Mutating a minibinder against an Acinetobacter DUF2845 protein

A surface that mixes oily side chains with arginines poses a chemical problem: a binder has to cover the nonpolar parts without cutting charges off from water and leaving them unpaired. Such a site spans the strands and loops of this target, a DUF2845 domain-containing protein from an unclassified Acinetobacter. The binder has 63 residues and three helices.

Target sequence: MKYLIFGVILAFCTTAYAANDSRSVRSPDGVIVILGDSRQKVLDAFRRDRPISVNNYFLDDGRVYGRATDYVYQVDNSNYTITVLRERVYRISWERR

Starting binder: SISEFEFLDAYADAYYVYLRNNPDDDDDDGSDDDDARVRRRIRRILRRRYGDAYADAFDNFFG

Structure prediction before any mutation:
Amino acid sequence: MKYLIFGVILAFCTTAYAANDSRSVRSPDGVIVILGDSRQKVLDAFRRDRPISVNNYFLDDGRVYGRATDYVYQVDNSNYTITVLRERVYRISWERR
Amino acid sequence: SISEFEFLDAYADAYYVYLRNNPDDDDDDGSDDDDARVRRRIRRILRRRYGDAYADAFDNFFG
């Protein structure tokens, strides 16, 4: 009985460390980027901002497949990761610095 | 009326429906013509799932 309660607490705690999903991000220039925007829209919105990192990879999350790029930008006190799947924004997430 | 937050949530849902229905759209190169095509398809899904008020919100957001 005690071990069942402990196991539930551990599973619940592991979700607390996930990055936060967002539907949009406003660039420092005031341009809003949302899901489905093109790669070029992202680059234009952040044209005055050097990305912290750019990582190319193959995304396979069981729902979609393809070549993806993570662009990481600092926006205010957070790091935003904009995931471009092929040529369109698939996911925007953030983590406080 | 529909808040920006409510709209962006419904839009995201419609976009993910679009992706599930078009898992291999290799012809989308992010051009303005492809933007228009993809946006029209998302709008159609949004209207179907959430109704005309959300289609109007789409037009206001992107107009």

All structures and effects described here come from computation, and none from experiment. Each step mutates the parent sequence, meaning the best design so far, and is judged against it. Mutations are always in the binder, and residues of the target are identified as such.

Step 1 is Y11M+G30Y+D35E. Tyr11 in the first helix rests on target Ile34, loop residue Gly30 grazes target Ser38, Glu87 and Arg88, and Asp35 in the second helix forms a salt bridge with that arginine. The combination is expected to hurt badly, and no reliable binding pose emerges. Losing an aromatic contact, crowding the loop or lengthening the acid could each be responsible.

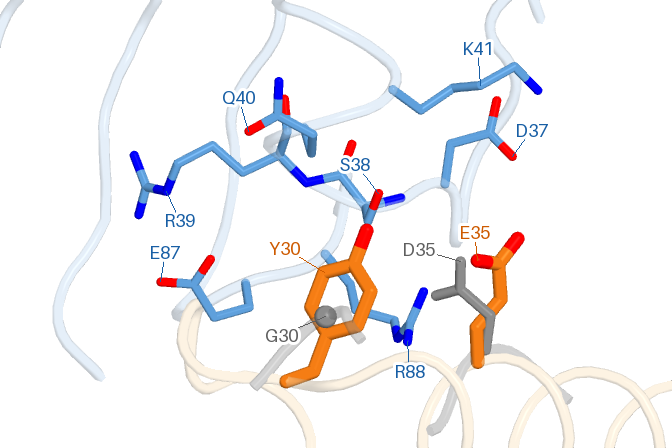
G30Y and D35E overlaid on the parent's pose near target Ser38, Glu87 and Arg88, with old side chains gray, new ones orange and target residues blue. In every panel, a dashed line is a polar contact in that particular model; only those that persist from model to model count as bonds in the text.

Step 2, L19I, alters a first-helix leucine that lies against target Tyr90. This mutation is expected to hurt. Ile19 keeps that contact and also reaches target Val64, so the contacts do not explain the loss. Isoleucine branches next to the backbone, which may suit this helical position less well.

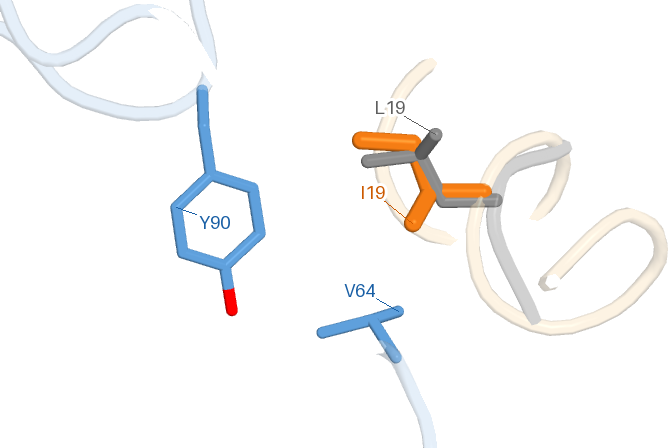
L19I beside target Val64 and Tyr90.

In step 3, V38I enlarges a second-helix valine that leans on target Arg88. The change is expected to help, and the variant becomes the parent sequence. Ile38 touches the same arginine, and its extra carbon probably covers more of the nonpolar stem beneath the charged tip.

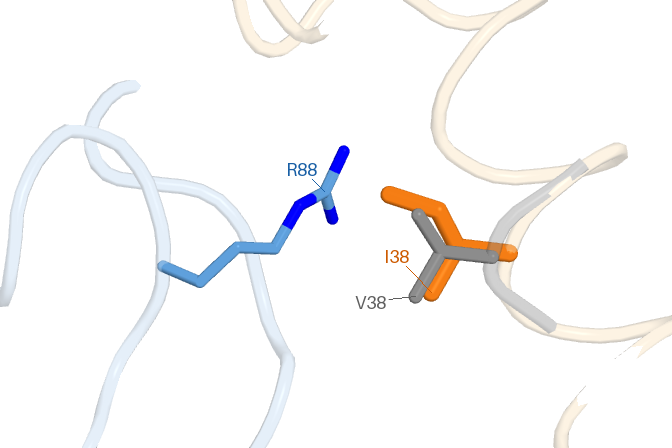
V38I beside target Arg88.

Step 4 combines Y11L+Y15F+R39L. Tyr11 contacts target Ile34, and Tyr15, a turn further along, covers target Leu35 and Gly36. Arg39 in the second helix pairs with target Asp37, though it also lies near the positive target Lys41. Together the mutations are expected to hurt severely, leaving no dependable model of the complex. The loss of the Tyr11 ring or the Arg39 salt bridge might matter, but no single mutation can be blamed.

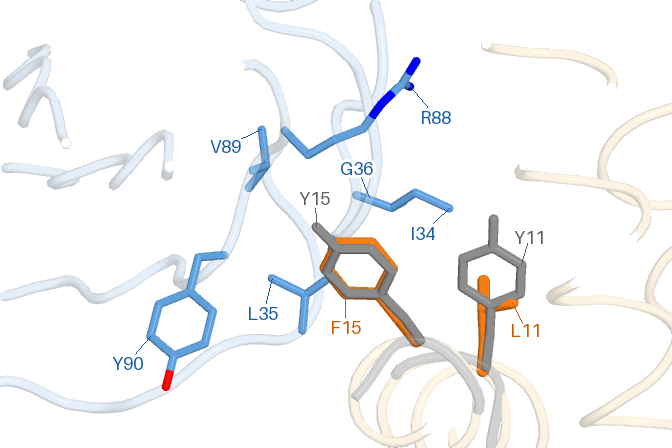
Y15F and Y11L overlaid on the parent's pose near target Ile34, Leu35 and Gly36.

Step 5 is D13E+Y15F+D26E. Neither Asp13 in the first helix nor Asp26 in the loop has a lasting target contact, while Tyr15 sits over target Leu35 and Gly36. This set is expected to help, and all three mutations join Ile38 in the parent sequence. Glu13 forms a salt bridge with target Arg23, plausibly because glutamate reaches one carbon further. Phe15 adds packing against target Arg88 and Val89, and Glu26 still has no stable partner. Binder Asp28 stops packing against target Arg88. This step alone cannot apportion the credit.

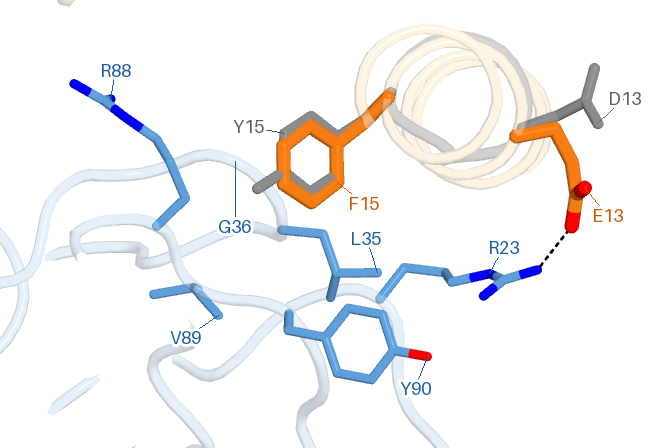
Y15F and D13E with target Arg23, Leu35, Gly36, Arg88 and Val89.

Step 6 makes L8M+D24A+I38V. Leu8 in the first helix meets target Ile34, loop residue Asp24 brushes target Arg86, and Ile38 rests on target Arg88. The result is expected to hurt binding. Met8 lies against target Arg23 instead, Ala24 loses touch, and Val38 keeps its arginine contact. Tyr11 gains a hydrogen bond to the backbone of target Leu35, but Ala12 leaves that leucine, Glu13 loses its salt bridge, and Tyr16 loses its hydrogen bond to the backbone of target Tyr90. Undoing step 3 probably contributes, as may a shift of the first helix.

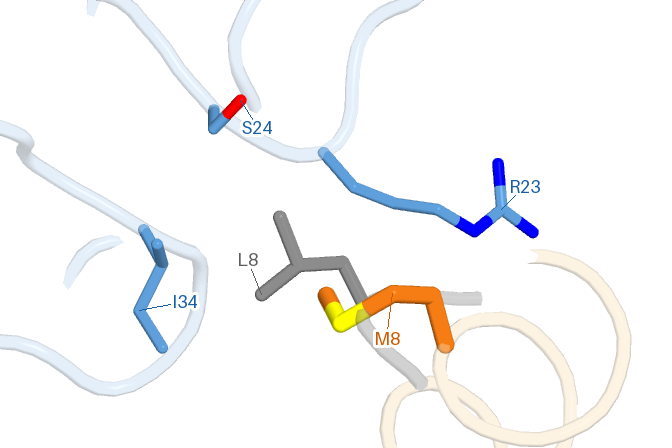
L8M near target Arg23, Ser24 and Ile34.

Step 7, I38E, puts an acid in place of the isoleucine lying against target Arg88. It is expected to hurt greatly, and the binder no longer finds a convincing pose. Although glutamate can pair with arginine, this position seems to need nonpolar packing. Binder Asp28 and Asp35 already supply negative charge to that arginine.

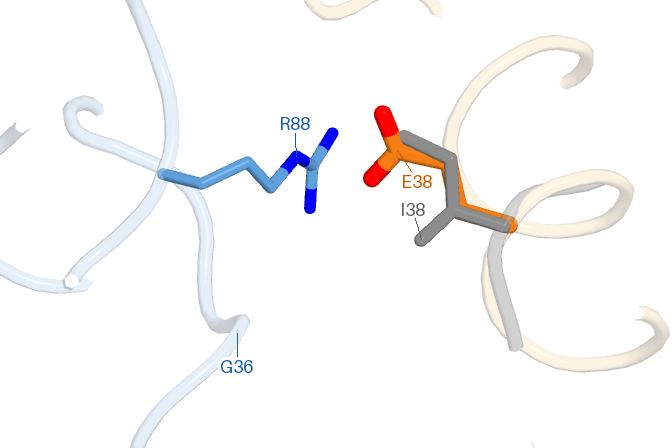
I38E overlaid on the parent's pose near target Gly36 and Arg88.

In step 8, D56E lengthens a third-helix aspartate that has no regular contact with the target. The mutation is expected to hurt considerably. Glu56 makes no stable contact either, while Leu8 picks up target Arg23 and Ala12 loses target Leu35. These small shifts do not account for so large an effect.

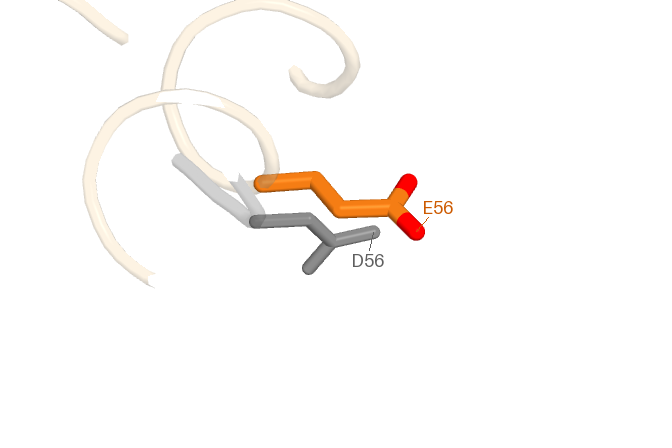
D56E, with no target residue close enough to be drawn.

Step 9, F15Y, restores the hydroxyl to the ring that touches target Leu35, Gly36, Arg88 and Val89. It is expected to make little difference, and the parent sequence keeps Phe15. Tyr15 covers only target Leu35 and Gly36, Asp28 again packs against target Arg88, and binder Phe61 leaves target Ile34. Either ring seems acceptable, which suggests that the gain in step 5 owes more to the acid mutations, probably D13E with its salt bridge.

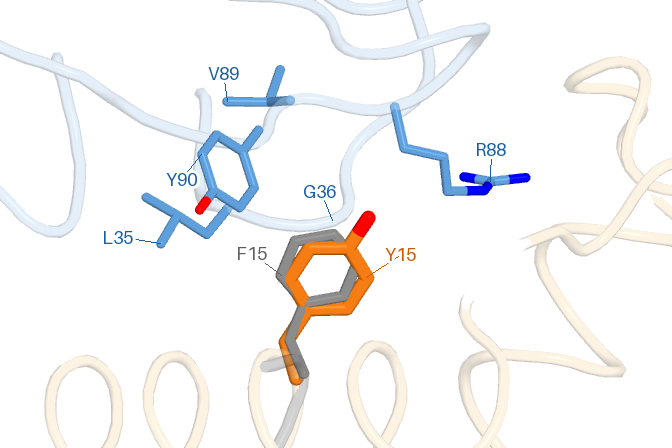
F15Y with target Leu35, Gly36, Arg88 and Val89.

Step 10 is F5R, at a first-helix phenylalanine with no persistent target partner. Here the change is expected to hurt. Arg5 finds no partner either, but Ala12 loses target Leu35 and Tyr16 loses its hydrogen bond to target Tyr90. The effect appears indirect, perhaps through the way the helix is seated.

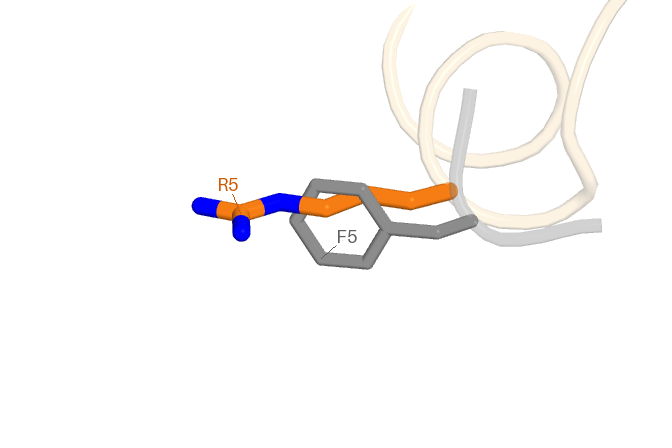
F5R, with no target residue within drawing range.

Step 11 brings together L8F+A12Q+D35Y. Leu8 touches target Ile34, Ala12 fits against target Arg23 and Leu35, and Asp35 pairs with target Arg88. The trio is expected to hurt heavily and yields no trustworthy pose. Every replacement is larger and one removes a charge, so crowding and a lost salt bridge are both plausible causes.

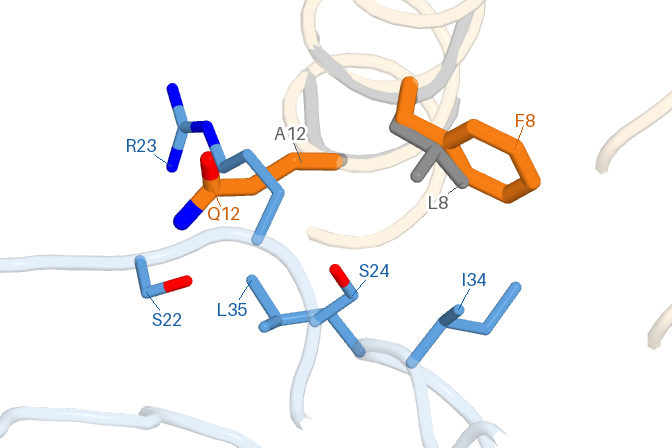
L8F and A12Q overlaid on the parent's pose near target Arg23, Ile34 and Leu35.

In step 12, D9W replaces a first-helix aspartate that forms a salt bridge with target Arg23. This is expected to hurt sharply, with no credible placement of the binder. Tryptophan can stack on arginine, but here its bulky, neutral ring apparently cannot stand in for a compact acid.

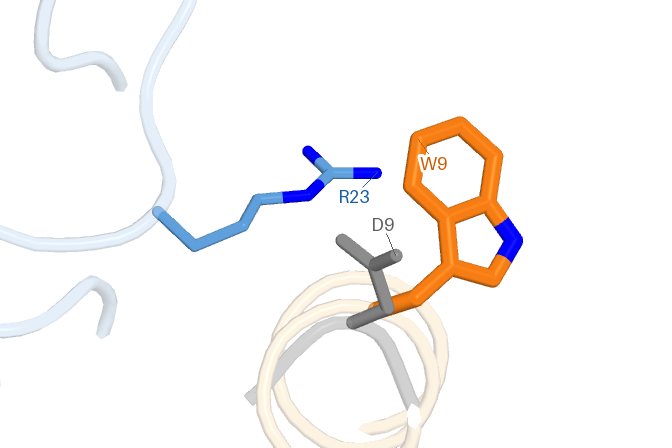
D9W overlaid on the parent's pose beside target Arg23.

Step 13 is F5R+R20Y+A36R. None of Phe5 and Arg20 in the first helix or Ala36 in the second holds a steady target contact. The set is expected to leave binding about the same and is not kept. Tyr20 hydrogen-bonds to target Arg63 and lies against both it and target Val64, while neither new arginine engages the target. Leu8 gains target Arg23, and Ala12 loses target Leu35. Since F5R alone is unfavorable, the other mutations may compensate, with Tyr20 the likelier source.

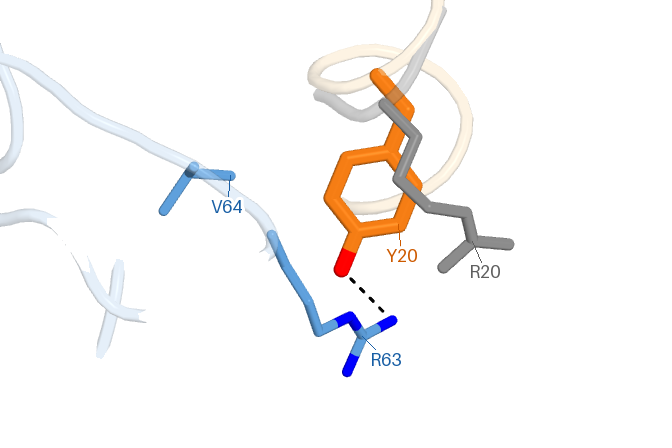
R20Y beside target Arg63 and Val64.

Step 14 applies E13V+F15L+D24E. Glu13 pairs with target Arg23, Phe15 covers target Leu35, Gly36, Arg88 and Val89, and Asp24 skims target Arg86. These mutations are expected to hurt a great deal, and the complex cannot be modelled with confidence. A salt bridge and a broad ring disappear together, and either loss could be decisive.

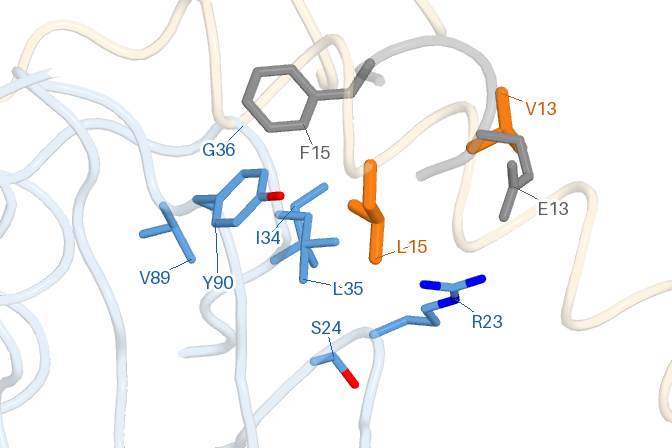
F15L and E13V overlaid on the parent's pose near target Arg23, Leu35, Gly36 and Val89.

Step 15 is E13K+D24E+D25Q. Glu13 is bridged to target Arg23, and both loop aspartates lightly touch target Arg86. The variant is expected to hurt binding. Lys13 and Glu24 have no lasting contacts, and Gln25 still only grazes target Arg86. Reversing the charge near target Arg23 is the likeliest cause, though the loop changes may contribute.

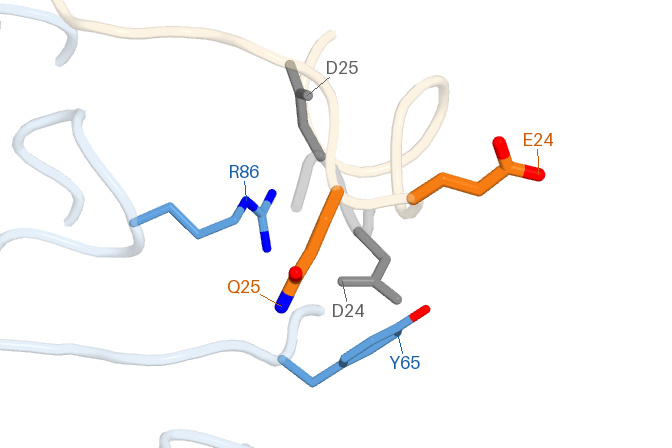
D24E and D25Q near target Tyr65 and Arg86.

Step 16 combines A12V+L19F+I38K. Ala12 sits against target Arg23 and Leu35, Leu19 against target Val64 and Tyr90, and Ile38 against target Arg88. The combination is expected to hurt severely, and no reliable pose remains. Lysine beside an arginine is suspect, especially where glutamate also fares poorly, but the added bulk at positions 12 and 19 could matter too.

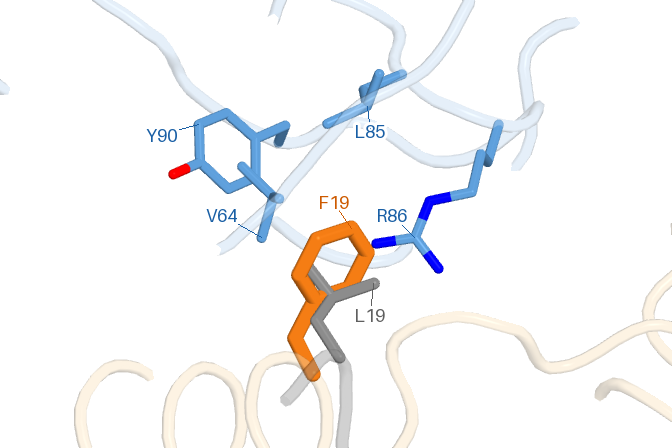
L19F overlaid on the parent's pose near target Val64, Leu85, Arg86 and Tyr90.

Step 17 makes Y16Q+D24N+S31D. Tyr16 in the first helix lies on target Leu35 and Tyr90 and hydrogen-bonds to the latter's backbone. In the loop, Asp24 brushes target Arg86 and Ser31 brushes target Arg88. This set is expected to hurt badly. Gln16 only skims target Arg63 and Tyr90, Asn24 keeps a faint contact, and Asp31 has no steady one. Ala12 also loses target Leu35, and Glu13 its salt bridge. Removing the tyrosine probably loosens the helix's hold, although that mutation is not tested alone.

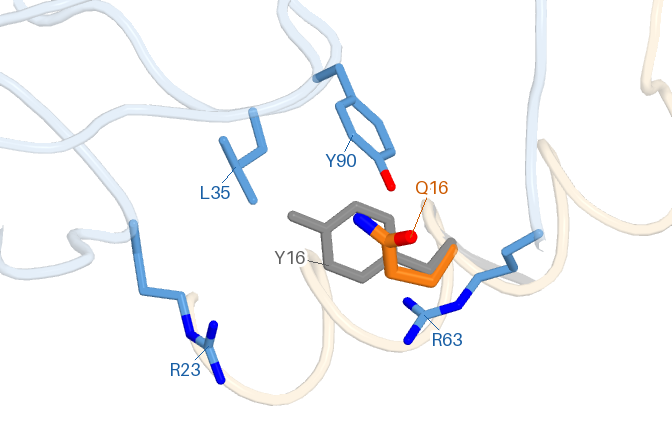
Y16Q with target Arg23, Leu35, Arg63 and Tyr90.

The best design is the parent sequence formed in step 5, carrying D13E+Y15F+D26E+V38I. It has a confidently modelled interface and is predicted to bind far better than the starting binder.

Final binder: SISEFEFLDAYAEAFYVYLRNNPDDEDDDGSDDDDARIRRRIRRILRRRYGDAYADAFDNFFG

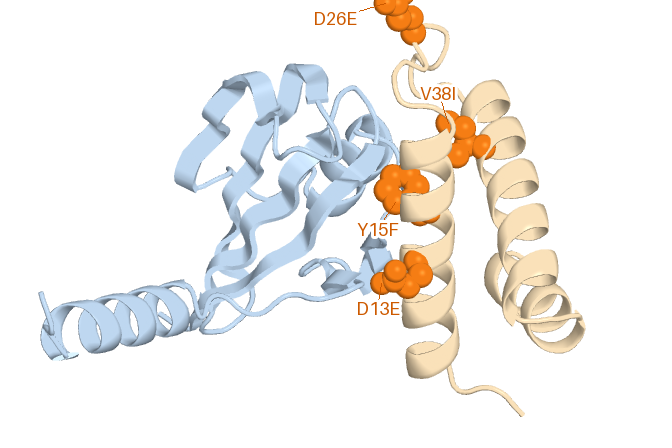
The whole final complex, with the target pale blue, the binder pale orange and the side chains that differ from the start as orange spheres.

For this target, the predictions favor a first helix that lays nonpolar side chains across the site. Binder Leu8 and Tyr11, joined by Phe61 and Phe62 from the third helix, cover target Ile34. A small Ala12 and either phenylalanine or tyrosine at position 15 sit over target Leu35. Tyr16 provides packing and a backbone hydrogen bond at target Tyr90, where leucine at position 19 is preferred to isoleucine.

Around this patch, the predictions favor acids facing the arginines: binder Asp9 and Glu13 for target Arg23, and Asp28 and Asp35 for target Arg88, which also takes nonpolar packing from Ile38. Binder Arg39 pairs with target Asp37, and the backbone of binder Pro23 hydrogen-bonds to target Arg86.

Single mutations argue against tryptophan at binder position 9 and glutamate at 38. Combined mutations suggest, less firmly, avoiding bulk at 12, a positive charge at 13 or 38, and loss of the rings at 11, 15 and 16. Even residues away from the interface deserve care, since F5R and D56E are each expected to hurt.